Side-chain changes in a minibinder modelled against a DUF2321 domain-containing protein

The starting design was an 89-residue minibinder that lay against its target along its first helix and first strand. The target was a DUF2321 domain-containing protein from Schleiferilactobacillus perolens, possibly a single domain of it. None of these binders was made or assayed, and all structures and effects on binding are computed predictions.

Target sequence: MSISSKRYKMIVCMNGHQLCVNEEPDKNVCGVCPKCGAALIDECPVCHEPIPGIISVSTWAVNPTIATPHYCPACQNPYPWTADTINRALQLLNRSSKFSDQDQAEFAQIIPHLIIETEYTKSAKNKYQCLIRKAGPATTNGLKEILAKVCSADVRKSLWQI

Starting design: SFTDEHLEELESALERYAAMRGVEAVFVFAIEGEYFAINTVAGRRPPFSFWRVEDPYDTEEDDENAEYFYTAADAVAYIRQVKEALENA

Predicted structure:
């Protein structure tokens, strides 16, 4: 195995805007997001593990990219932008009298499997479809607008054909 | 030119990304003037996909023509075969 790989961190704002994927591990983050003015972070707020950036390989890669992660890979807690999105979806259900506490708890349990593909993703998609059957159009469309930004490609295609 | 050392570096990077559940990374590289992409989606089964790219800045996965692999070693072994085929063409 080659020993030349270098590990960088990602700088992301509290709203999830990716600023860079190649910041040096020991450099302090400073400033605010140029798109929205939100505070910047470079580590998980819960476990303090650096947000994973690009692993630099020699000069041979043309265009390495890494998507802004939804969950910290070390501690599995959602990053602030993911937690905000989940909370907004839960609030949308909470505003409706059609959804019991049990419905809201079930929804909270399935959301992570819509965001990251797991062995429970198929079941999560089915439960989502059952849940929205009693939602009105405003709630259904609102959930789509909120969740489509974070759900996996498979889930987006299955649920909303996008 | 794309070398065996580059393949070793790629294998190591792919292993690292696959260990970070929920992380998706794409590498684009050239072999003998042809562009290729490899995507790692930690948690997907299989997590690695490899396809030929027309535009190195358009990294959308070609689901119909992609090859899929469960391990970084298998992906790199396949890429090595592609490299050898292109060098002998």

The binder's first strand ran alongside a target loop, with E24, V26 and V28 forming backbone hydrogen bonds to target A67, T65 and V62, respectively. On the same strand, V23 and A25 rested against target I66. Binder F2, H6, E9, L10 and F29 surrounded target W60. Further along the helix, A13, R16 and Y17 covered target I55, with R16 also near target R7 and Y17 hydrogen-bonded to the backbone of target G53 and I55. Each variant was built on the current lead, the best design up to that point, and compared with it.

1. When G22P was made in the starting design, predicted binding went down. At the start of the binder's first strand, glycine had only grazed target I116, whereas proline lay against both I116 and Y71. However, binder Y17 lost its hydrogen bond to target G53. Proline restricts the backbone far more than glycine, and the added contact may have come at the price of a less suitable entry into the strand. The mutation was not kept.

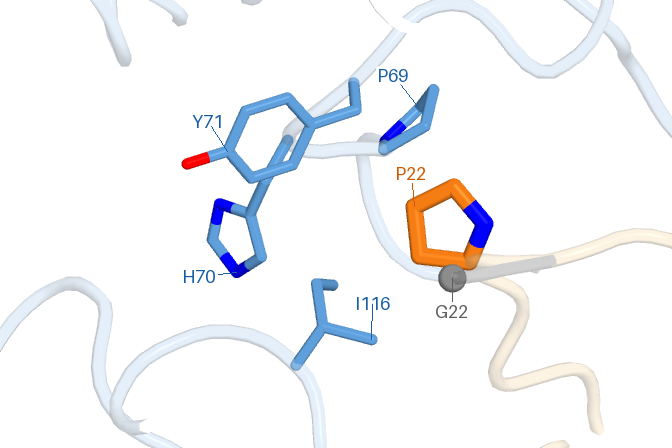
G22P is shown near target P69, H70, Y71 and I116, with the old side chain in gray, the new one in orange and target residues in blue. The close-ups each come from a single predicted structure, whose polar contacts are dashed; a bond that most other predictions lack is treated as absent in the text.

2. With R16P, E24D and Y35N together, the modelled association deteriorated sharply. Binder P16 still touched target R7 and I55, and D24 kept the backbone bond to target A67, but N35, on the second strand, gave up the contact that tyrosine had made with target V62. Proline tends to disrupt a helix, and asparagine offers little nonpolar surface. Either could have contributed, but the effects were not separable, and all three mutations were discarded.

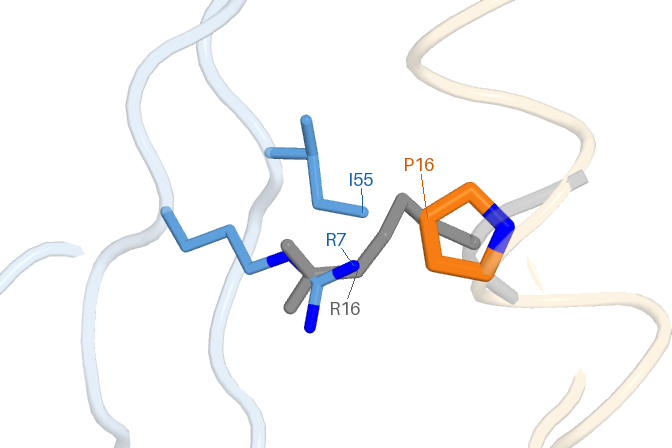
R16P is shown with target R7 and I55.

3. For V23R, the prediction was a large drop in binding. Valine, a branched residue well suited to a strand, had rested on target I66. The arginine variant could not be placed reliably on the target, so its contacts were unknown. A long, charged side chain was probably a poor match for this nonpolar spot, and valine stayed.

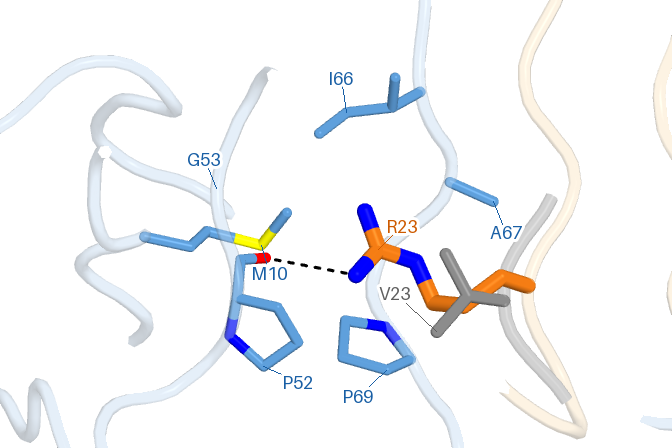
V23R is shown among target M10, P52, G53, I66, A67 and P69.

4. L10W likely left complex formation about the same. Leucine in the binder's helix had touched target W60; tryptophan kept that contact, reached V57 and hydrogen-bonded to T59. Its neighbours rearranged: binder E5 met target I3, and H6 met I3 and T59, while F2 and H6 left W60 and E9 lost its hydrogen bond to it. The larger ring appeared to trade one set of contacts for another, and leucine was retained.

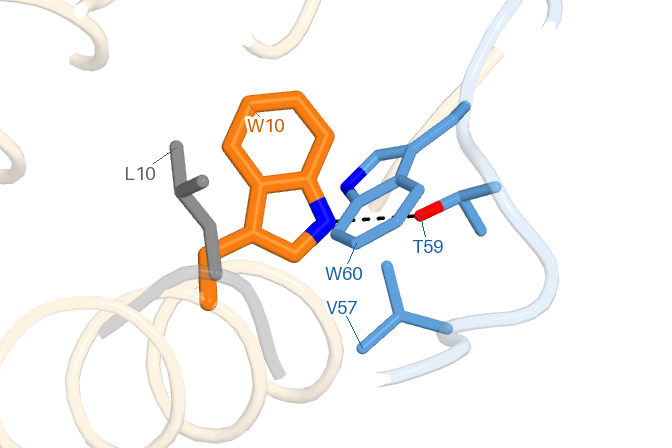
L10W is shown beside target V57, T59 and W60.

5. When R21H, E24Y and A25D were introduced together, predicted binding fell steeply. Binder R21 had leaned on target I116 from a loop, E24 had paired with the backbone of A67, and A25 had touched I66. No dependable bound arrangement emerged for the variant. Because three positions in and around the paired strand changed at once, the loss could not be assigned from this variant alone, and the set was dropped.

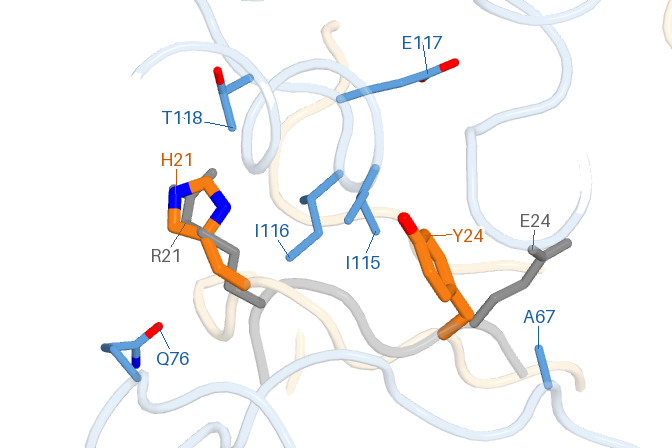
E24Y and R21H are shown with target A67, Q76, I115, I116, E117 and T118.

6. With A13Y, the modelled association seemed to hold. Alanine in the binder's helix had contacted target I55 and V57. Tyrosine kept I55 and extended to I3, S56 and W60, but no longer touched V57. There was evidently room for an aromatic ring, yet its wider reach brought no clear predicted benefit, and the current lead was unchanged.

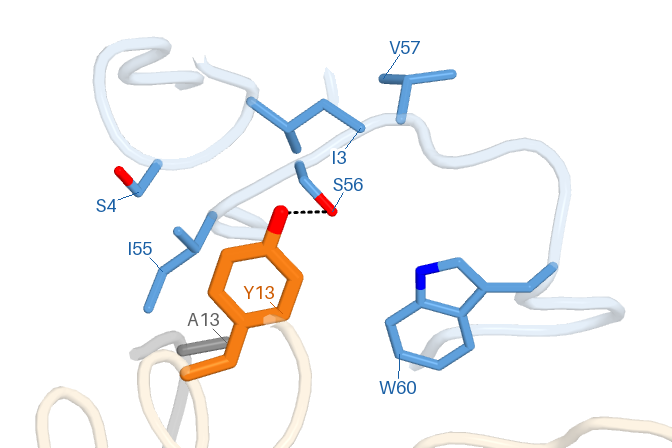
A13Y is shown among target I3, S4, I55, S56, V57 and W60.

7. The prediction for A25D alone was much weaker binding. The methyl group of binder A25 had sat against target I66, and with aspartate the complex could not be modelled with confidence. Burying a carboxylate against a hydrocarbon side chain is costly, and aspartate also suits strands poorly. This mutation, which was not kept, could by itself have accounted for the loss in variant 5, although that did not show its companions to be harmless.

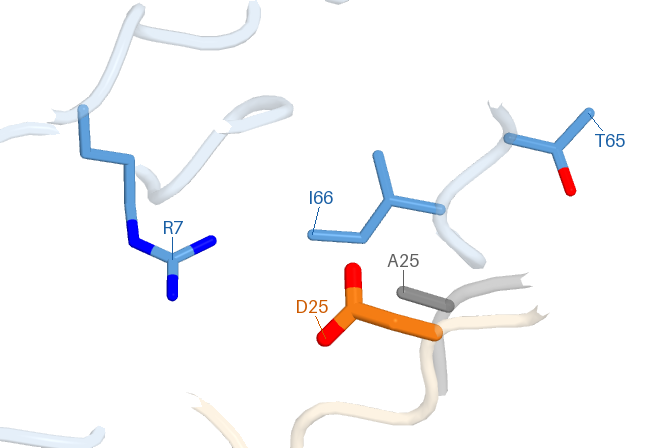
A25D is shown near target R7, T65 and I66.

8. R44L likely made little difference to complex formation. In this binder loop, both arginine and leucine only brushed target E117, and binder A25 lost its contact with target I66 in the variant. Removing a positive charge near a glutamate might have been expected to matter, but the pair seemed too peripheral to contribute much. Arginine remained.

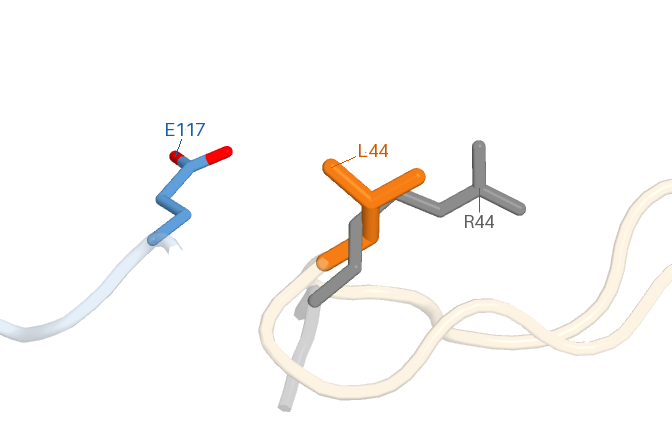
R44L is shown with target E117.

9. When E24D was made on its own, predicted binding decreased. Both residues formed the same backbone hydrogen bond with target A67, so the contacts did not explain the result. One possibility is that aspartate, which favors strands less than glutamate does, made the binder's pairing edge less stable. The decline was smaller than in variant 2, suggesting that R16P or Y35N had added to the loss there. Glutamate was kept.

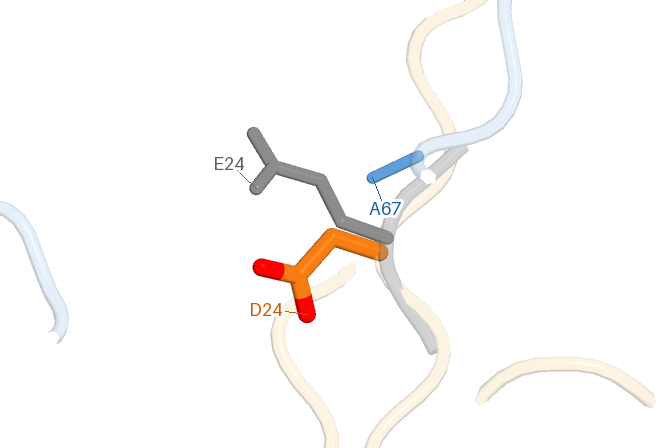
E24D is shown beside target A67.

10. With E8D, the computed association was essentially unchanged. Neither side chain at this position in the binder's helix made a lasting contact with the target. Shortening a residue outside the interface while preserving its charge appeared to matter little, and the mutation was not adopted.

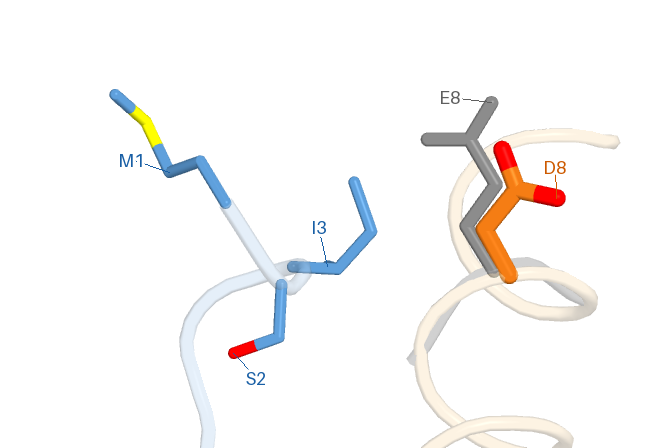
E8D is shown with target M1, S2 and I3.

11. For L10G, E24A and V28L combined, the prediction was a severe loss of binding. Binder L10 had lain against target W60, E24 had paired with A67, and V28 had both paired with and packed against V62. The variant had no trustworthy position on the target. Glycine removes a nonpolar side chain and loosens a helix, while alanine and leucine alter the pairing strand, so several causes were plausible and none was isolated. The starting design remained the current lead.

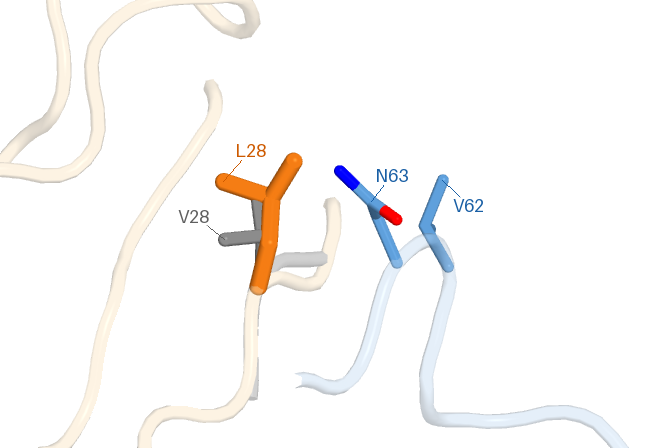
V28L is shown next to target V62 and N63.

12. M20R likely disfavored complex formation strongly. Methionine, in the loop after the binder's helix, had contacted target P52 and P73. Arginine kept P52 and hydrogen-bonded to the backbone of G53, but lost P73. In addition, binder Y17 lost its own bond to G53, and V23 came away from target I66. The new polar contact apparently could not repay the lost nonpolar packing, and methionine was retained.

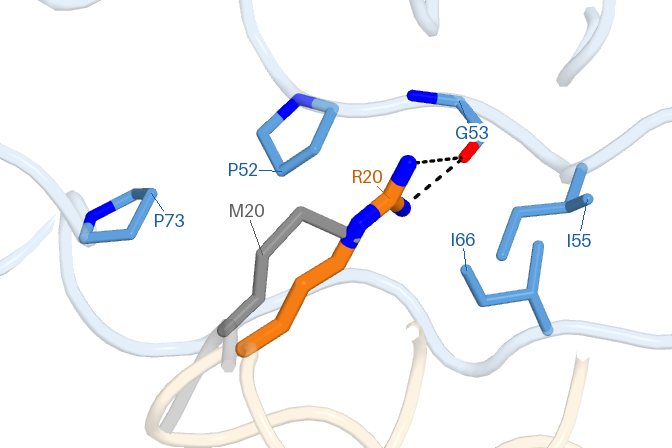
M20R is shown among target P52, G53, I55, I66 and P73.

13. When R16Q was made, predicted binding rose. Arginine in the binder's helix had packed on target I55, but had also pressed against the positively charged target R7. Glutamine kept the I55 contact without the charge, so relief of repulsion was the likely reason. Proline had also removed that charge in variant 2, but alongside other mutations and without glutamine's compatibility with a helix. The R16Q variant became the current lead.

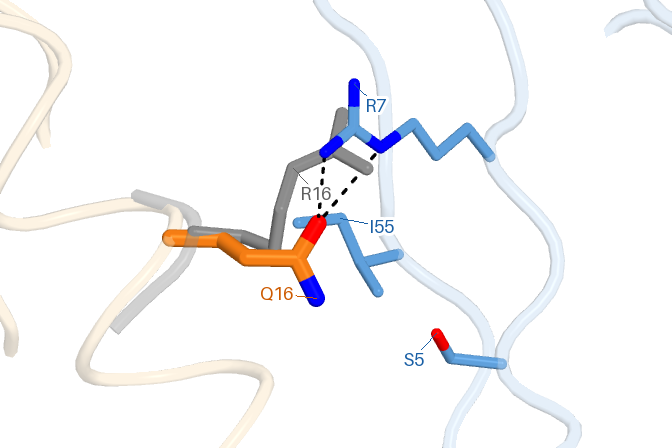
R16Q is shown with target S5, R7 and I55.

14. With E24D added to the R16Q design, the modelled association deteriorated. As in variant 9, the backbone bond from binder position 24 to target A67 persisted, and the contacts offered no explanation. The same result in two backgrounds suggested a real preference for glutamate over aspartate in the predictions, and E24 stayed.

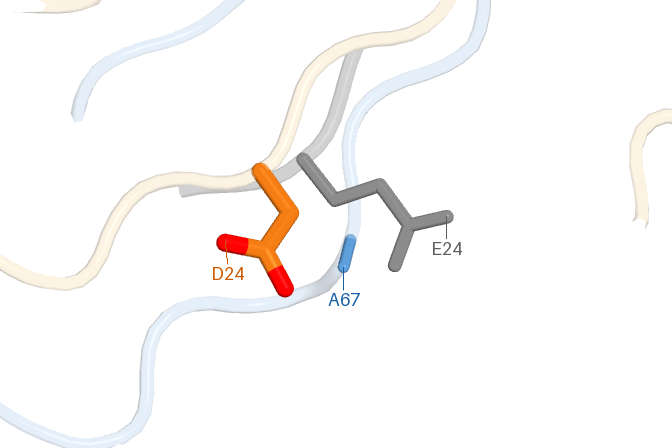
E24D is shown in the R16Q design beside target A67.

15. The prediction for S12D was stronger binding. Serine in the binder's helix had made only glancing contact with target I3, whereas aspartate formed a hydrogen bond with target S5. A carboxylate is a good acceptor for a serine hydroxyl, and its charge may also have suited a stretch of the target that includes K6 and R7. S12D was carried forward with R16Q.

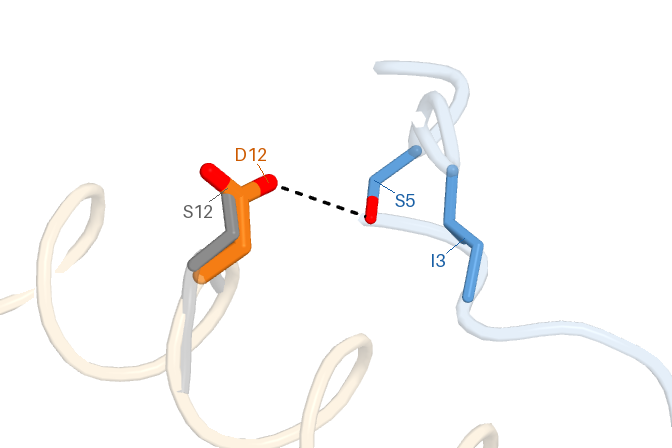
S12D is shown near target I3 and S5.

16. A25S likely left complex formation much as it was. Serine preserved the contact between the binder's strand and target I66 and added a hydrogen bond to the backbone of target T65, while binder Y17 lost its bond to target G53. Taken with variant 7, this suggested that the site accepted a small, neutral polar group far more readily than a charge. With no clear gain, alanine was kept.

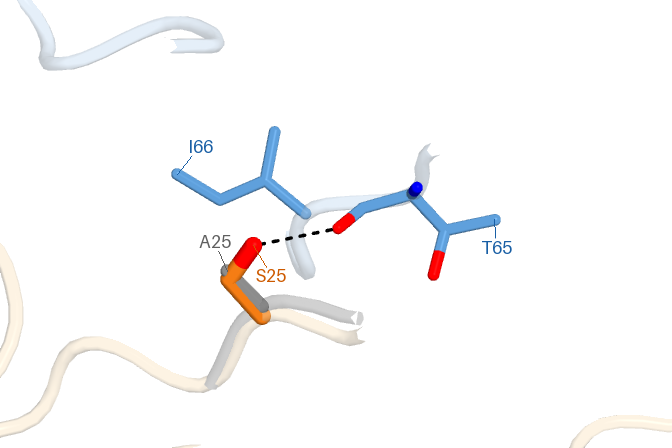
A25S is shown with target T65 and I66.

17. When H6N, A13V and F27L were made together, predicted binding increased. In the binder's helix, N6 touched target W60 as histidine had, and V13 reached both I55 and V57, whereas A13 in the current lead touched only I55. On the strand, F27 had packed against target V57 and P64, while L27 merely skimmed A61 and P64. Binder Q16 gained a hydrogen bond to target S5, Y17 lost its G53 bond and I66 contact, and R21 left target I116. Valine may have taken over the packing on V57 that phenylalanine gave up, but no single mutation could be credited. All three were kept.

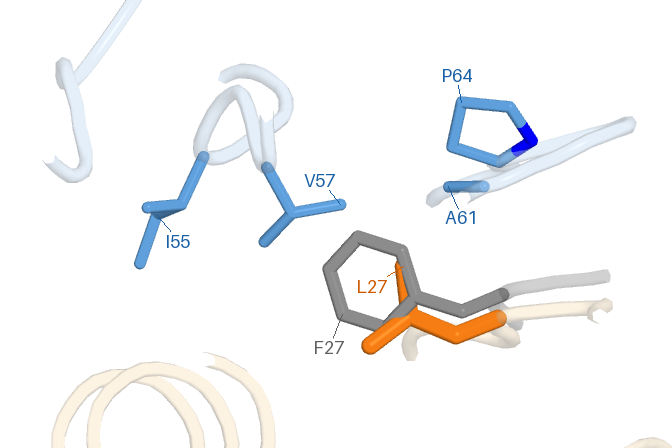
F27L is shown among target I55, V57, A61 and P64.

Variant 17 was the best design overall, carrying H6N, S12D, A13V, R16Q and F27L. Its predicted binding was far better than that of the starting design, and its interface was modelled with confidence. Binder Q16 now hydrogen-bonded to both S5 and R7 of the target, although the bond from D12 to S5 was no longer evident.

Final design: SFTDENLEELEDVLEQYAAMRGVEAVLVFAIEGEYFAINTVAGRRPPFSFWRVEDPYDTEEDDENAEYFYTAADAVAYIRQVKEALENA

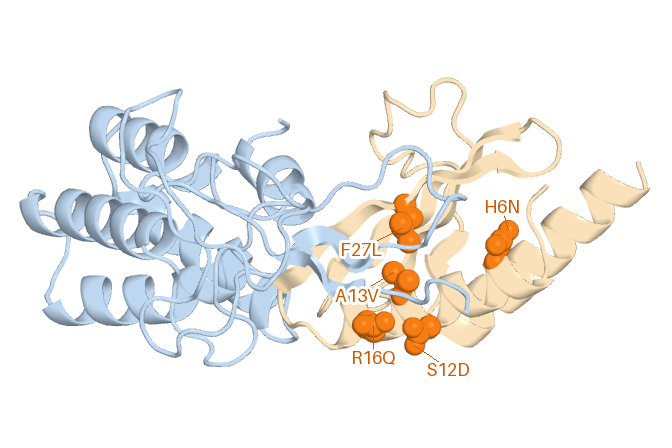
The whole final complex is shown with the target in pale blue, the binder in pale orange and the side chains that differ from the start as orange spheres.

The predictions favored a binder that paired its strand with the target loop from V62 to A67, through the backbone at binder positions 24, 26 and 28, and covered the neighbouring nonpolar surface. Target I66 was best met by compact, uncharged residues: valine at binder position 23, and alanine or serine at 25. Binder F2, N6, E9, L10 and F29 enclosed target W60, V13 and Y17 covered I55, and methionine at 20 was preferred to arginine beside P73. Near target S5 and R7, the models favored a neutral polar residue at binder position 16 and aspartate at 12.

The changes to avoid, on these predictions, were arginine at binder positions 16, 20 and 23, aspartate at 24 and 25, and proline at 22. Large aromatic residues at 10 and 13 were tolerated without benefit, and the mutations tried at 8 and 44 mattered little. Extra contacts alone did not reliably raise predicted binding; the models favored keeping charge away from the target's nonpolar patches and positive charge away from its R7.